# Reading an antibody interface on a bacterial monooxygenase

A glutamate sits on a helix of the antibiotic biosynthesis monooxygenase from Pseudomonadota, with one arginine beside it and another a turn away. An antibody Fv approaching this site therefore meets both charges at close quarters.

Target sequence: MVIEITNYYALPGQFEAVLAQREHASQVRAELGLPAGRIFRKLEGAGPDVRWECYFENRAAYEADLARRNNSAEFRAARECMHTLLERFERHLQTEADTSRIVADPLRNC

Starting Fv: VH: DVQLKQSGPGLVQPSQSLSITCTVSGFSLTSNHVHWVRQSPGKGLEWLGVIVPNGGAFYNAAFISRLTISKDNSKSQVFFKMNSLQANDTGIYYCGRMASDEGLDYWGQGTSVTVSS VL: DIQMTQTTSSLSASLGDRVTISCRASQDIFGDLNWYQQKPDGTVKLLIYYANNLQSGVPSRFSGSGSGTDYSLTISNLEQEDIATYFCQQMFNRPYTFGGGTKLEIK

All structures and binding effects here are calculated, and would need confirming by experiment. Numbering is sequential along each chain; antibody residues carry VH or VL, and the rest belong to the target.

Initially, VH H33 and VH M98 lie against that glutamate, E80, while VH V52 and VH F58 cover T84. The two arginines make salt bridges, R76 with VH D101 and R79 with VL D32. Each variant is compared with the template, the best design so far.

## VL N93→I

VL N93→I is predicted to impair binding severely. This CDR-L3 asparagine only grazes H83 and F89, yet with isoleucine the Fv cannot be placed reliably. A branched, nonpolar side chain may disturb the loop, but the sparse contacts do not explain so large a loss.

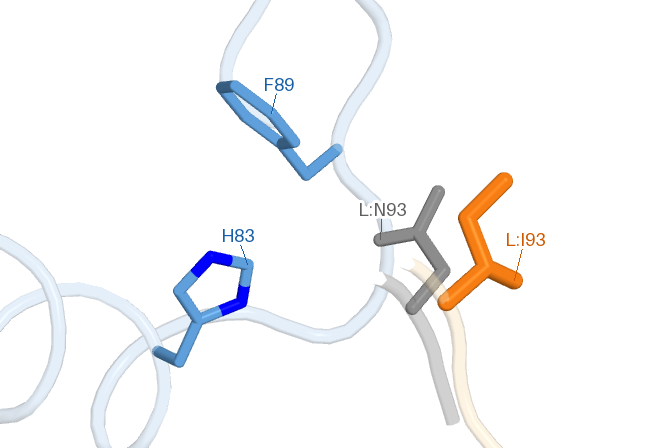
VL N93→I laid onto the template's pose, with the old side chain gray, the new one orange, and target H83 and F89 blue. Only one of the repeated predictions is pictured each time, with dashes for its possible hydrogen bonds; the discussion ignores those that don't recur across predictions.

## VH D101→E, VL F30→Y and VL R94→M

Combining VH D101→E, VL F30→Y and VL R94→M has a strongly negative predicted effect, and no dependable complex emerges. The mutations lengthen the acid paired with R76, add a hydroxyl to the ring against L66 and R91, and remove the arginine that hydrogen-bonds to the H83 and L86 backbone. Methionine's side chain cannot donate such bonds, though any of the three could be responsible.

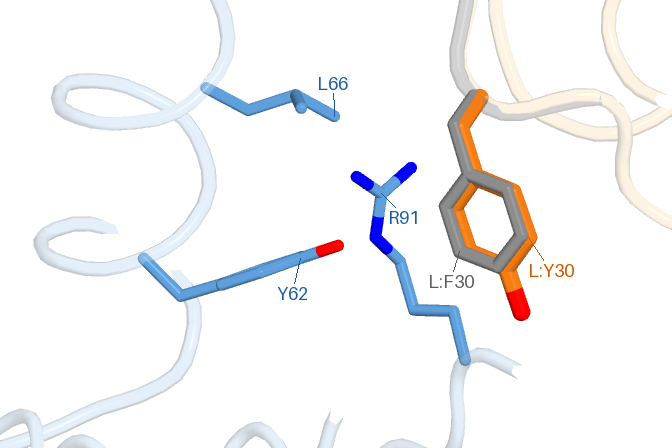
VL F30→Y superimposed on the template's pose, near target Y62, L66 and R91.

## VL N93→Q

With VL N93→Q, predicted binding is greatly reduced. The light contact with H83 and F89 again gives way to an uncertain pose. Glutamine keeps the amide and adds only a methylene, so together with isoleucine it suggests that asparagine's size and shape matter here.

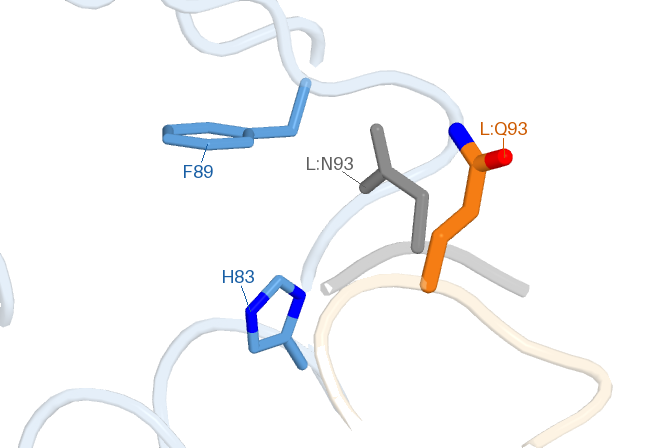
VL N93→Q beside target H83 and F89.

## VL F30→P and VL F92→I

The pair VL F30→P and VL F92→I is predicted to be very harmful. In the template both rings meet R91, with VL F30 also covering L66 and VL F92 covering F89. The variant has no convincing placement. Lost aromatic surface is a plausible cause, as is proline's constraint on CDR-L1.

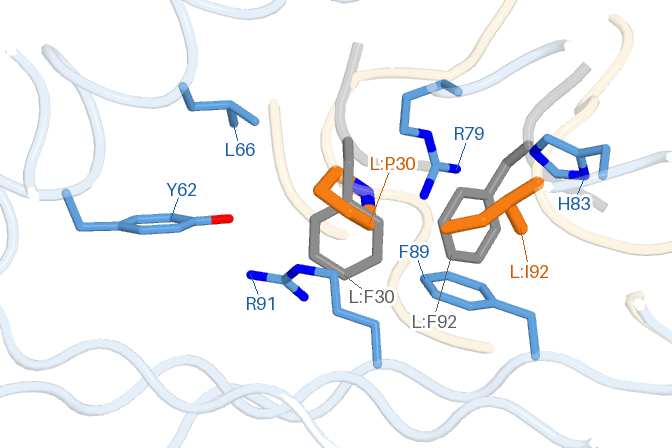
VL F30→P and VL F92→I among target Y62, L66, R79, H83, F89 and R91.

## VH H33→Y

VH H33→Y is predicted to improve binding and becomes the template. In CDR-H1, histidine rests on E80 alone, whereas tyrosine spans E80 and T84, one helical turn apart. The broader packing probably accounts for the gain, which comes despite a lost hydrogen bond between VL N53 and N71.

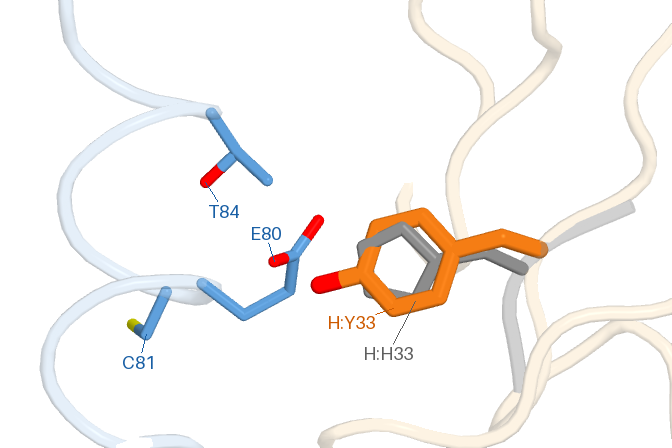
VH H33→Y beside target E80, C81 and T84.

## VL N53→H, VL F92→D and VL N93→L

Together, VL N53→H, VL F92→D and VL N93→L sharply reduce predicted binding. The new contacts look attractive: histidine hydrogen-bonds to N71, and aspartate forms salt bridges with R79 and R91. However, the ring against F89 and R91 is gone, and leucine offers only packing where VL N93, in this template, hydrogen-bonds to the F89 backbone. Charged groups pay to shed water, so the bridges may not repay those losses.

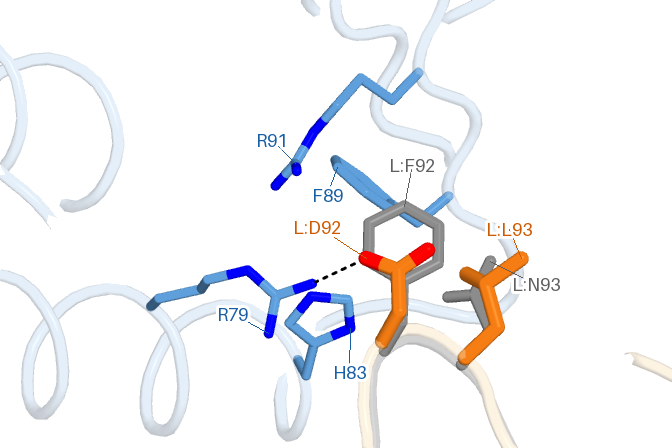
VL F92→D and VL N93→L with target R79, H83, F89 and R91.

## VH Y33→H, VH V52→L and VH S100→T

The variant carrying VH Y33→H, VH V52→L and VH S100→T is inferior by the score. Leucine meets T84 as valine does, and threonine, like serine, only skims R76, A77 and E80. Histidine gives up the T84 contact, while the bond from VL N53 to N71 returns. Undoing the tyrosine is the likeliest cause, given its earlier effect alone.

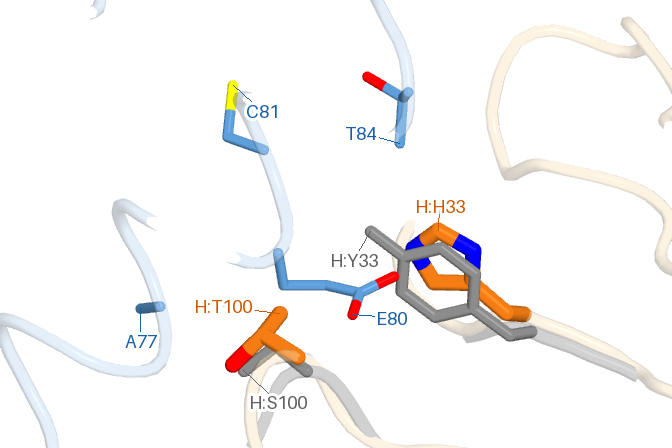
VH Y33→H and VH S100→T along target A77, E80, C81 and T84.

## VH G56→R and VH S100→P

For VH G56→R with VH S100→P, the predicted effect is positive, and both enter the template. The CDR-H2 glycine has no lasting contact, but arginine reaches L11 and hydrogen-bonds to the T84 backbone. In CDR-H3, proline settles against A77, where serine only brushes the helix. Its nonpolar ring suits an alanine surface and may also stiffen the loop. Either mutation, or both, could supply the gain.

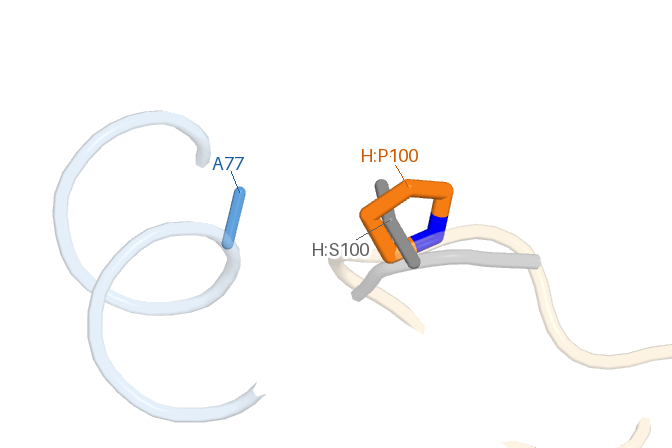
VH S100→P next to target A77.

## VL Y50→D, VL N93→Y and VL R94→H

Introducing VL Y50→D, VL N93→Y and VL R94→H is predicted to impair binding greatly. The original residues provide packing against N70 and R76 and hydrogen bonds to the backbone of F89, H83 and L86. With all three replaced, no trustworthy pose remains, perhaps because several anchors go at once.

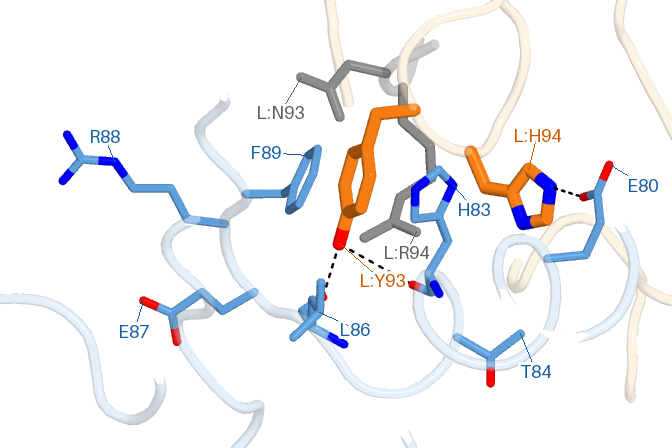
VL N93→Y and VL R94→H near target H83, L86, F89 and their neighbours.

## VH A57→T

After VH A57→T, predicted binding is essentially unchanged, and the template keeps alanine. Neither side chain makes a persistent target contact, which probably explains the tolerance at this CDR-H2 position.

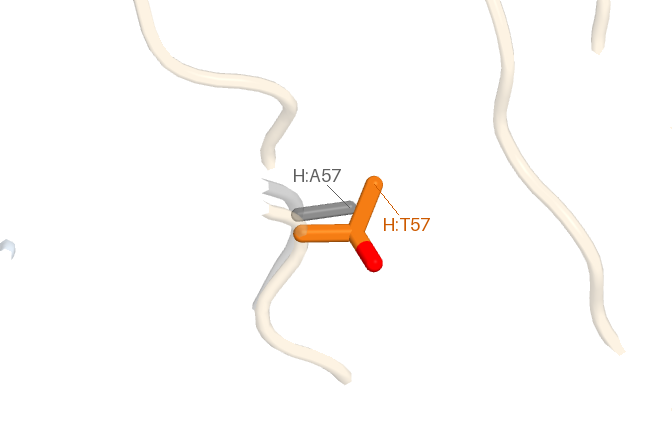
VH A57→T, with no target residue near enough to draw.

## VL Y50→R

VL Y50→R has a large negative predicted effect. The CDR-L2 tyrosine lies against N70 and R76, while the arginine variant cannot be positioned with confidence. Losing the ring and bringing positive charge toward R76 could both contribute.

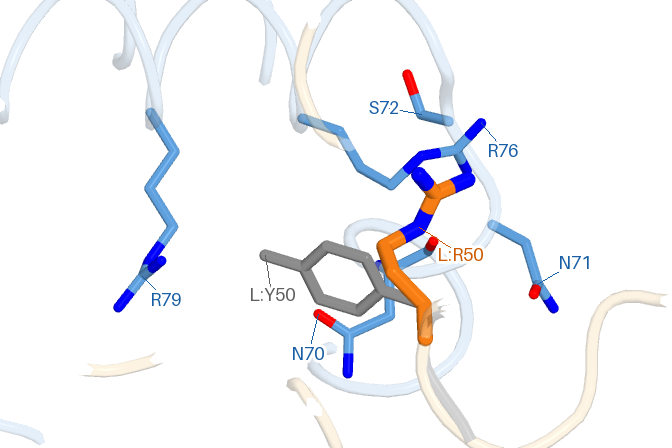
VL Y50→R overlaid on the template's pose, with target N70, N71, S72, R76 and R79.

## VH M98→K, VH D101→S and VL N53→H

With VH M98→K, VH D101→S and VL N53→H, predicted binding is improved, and all three are carried forward. Lysine preserves methionine's packing against E80 and adds a salt bridge. Serine surrenders the bridge to R76 but lies against that residue, keeping the backbone hydrogen bond and the A73 contact. Histidine turns a glancing contact with N71 into a hydrogen bond. Pairing E80 is an appealing explanation, although no variant isolates it.

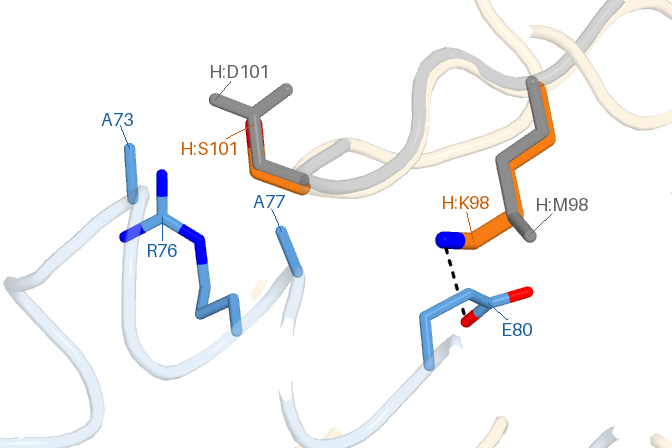
VH D101→S and VH M98→K facing target A73, R76, A77 and E80.

## VH N54→D

VH N54→D is predicted to be harmful. Asparagine just reaches T84, and aspartate holds no stable contact. Nearby, VH R56 leaves L11 for further contacts with T84, while VH S101 gains a backbone hydrogen bond to E80. The new acid may draw the arginine out of a more useful position.

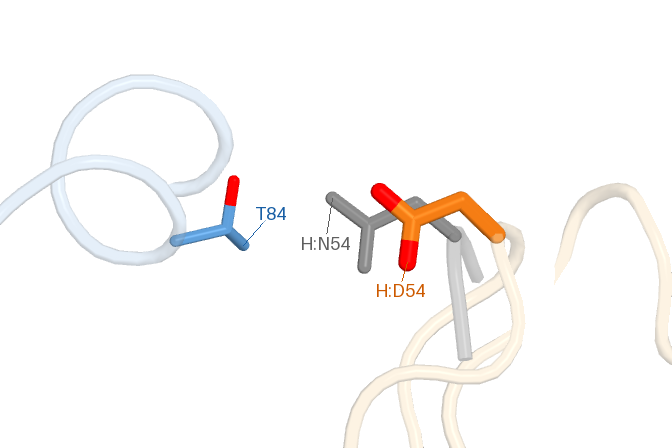
VH N54→D near target T84.

## VH Y33→L and VH S101→M

Pairing VH Y33→L with VH S101→M leaves predicted binding much reduced. Leucine retains E80 but misses T84, and methionine keeps the backbone bond to R76 without packing against it. VH R56 also loses its bond to the T84 backbone, and VL F92 its packing against R79. The interface seems to loosen broadly, though the blame cannot be divided.

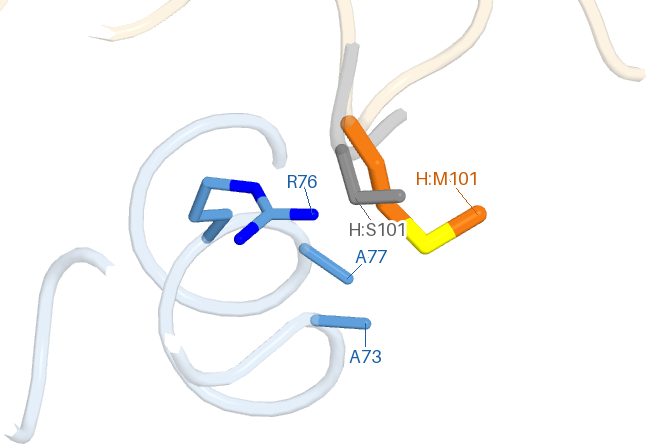
VH S101→M beside target A73, R76 and A77.

## VH V52→D and VL H53→Q

The predicted effect of VH V52→D with VL H53→Q is negative. Glutamine preserves the hydrogen bond to N71 and aspartate still touches T84, but VH R56 again loses L11. Placing a carboxylate where valine packs may be costly, although a contribution from glutamine cannot be excluded.

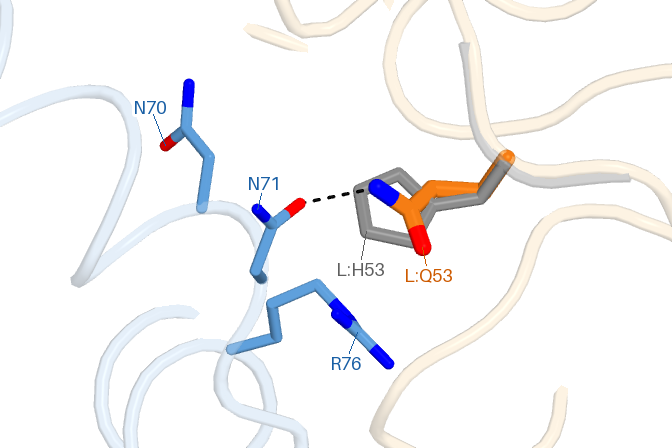
VL H53→Q with target N70, N71 and R76.

## The resulting Fv and what the target wants

The best design combines VH H33→Y, VH G56→R, VH M98→K, VH S100→P, VH D101→S and VL N53→H. Its interface is modelled with confidence, and its predicted binding is greatly improved over the start.

Final Fv: VH: DVQLKQSGPGLVQPSQSLSITCTVSGFSLTSNYVHWVRQSPGKGLEWLGVIVPNGRAFYNAAFISRLTISKDNSKSQVFFKMNSLQANDTGIYYCGRKAPSEGLDYWGQGTSVTVSS VL: DIQMTQTTSSLSASLGDRVTISCRASQDIFGDLNWYQQKPDGTVKLLIYYANHLQSGVPSRFSGSGSGTDYSLTISNLEQEDIATYFCQQMFNRPYTFGGGTKLEIK

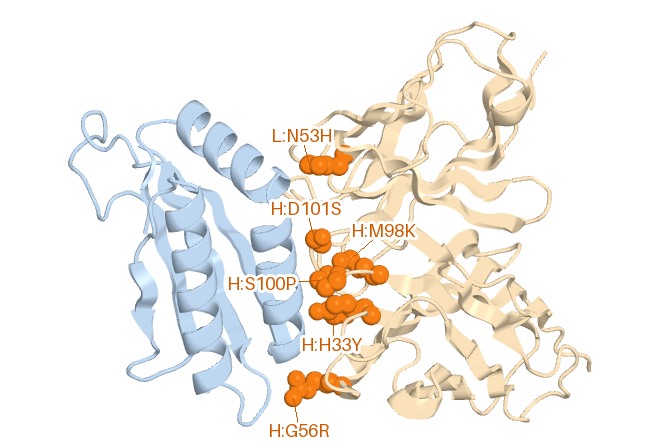
The final complex, with the target pale blue, the Fv pale orange, and side chains that differ from the start as orange spheres.

In VH, the predictions favor covering the helix from A73 to T84. The clearest case is the aromatic VH Y33 across E80 and T84, with nonpolar VH V52 and VH F58 also on T84. Supported only in combination are a long cation at VH 98 for E80, proline at VH 100 for A77, a small residue at VH 101 for R76, and arginine at VH 56 between L11 and T84.

In VL, they favor keeping the rings of VL F30, VL Y50 and VL F92 against L66, R76, F89 and R91, and the bonds from VL N93 and VL R94 to the target's backbone. VL H53 supplies a polar partner for N71, while VL D32 pairs with R79 but is never varied.

They disfavor replacing VL N93, even conservatively, putting arginine at VL 50, or introducing acid at VH 54 and possibly VH 52. Trading aromatic packing for salt bridges also looks unpromising: the favored design adds a charge pair while keeping the packing around it.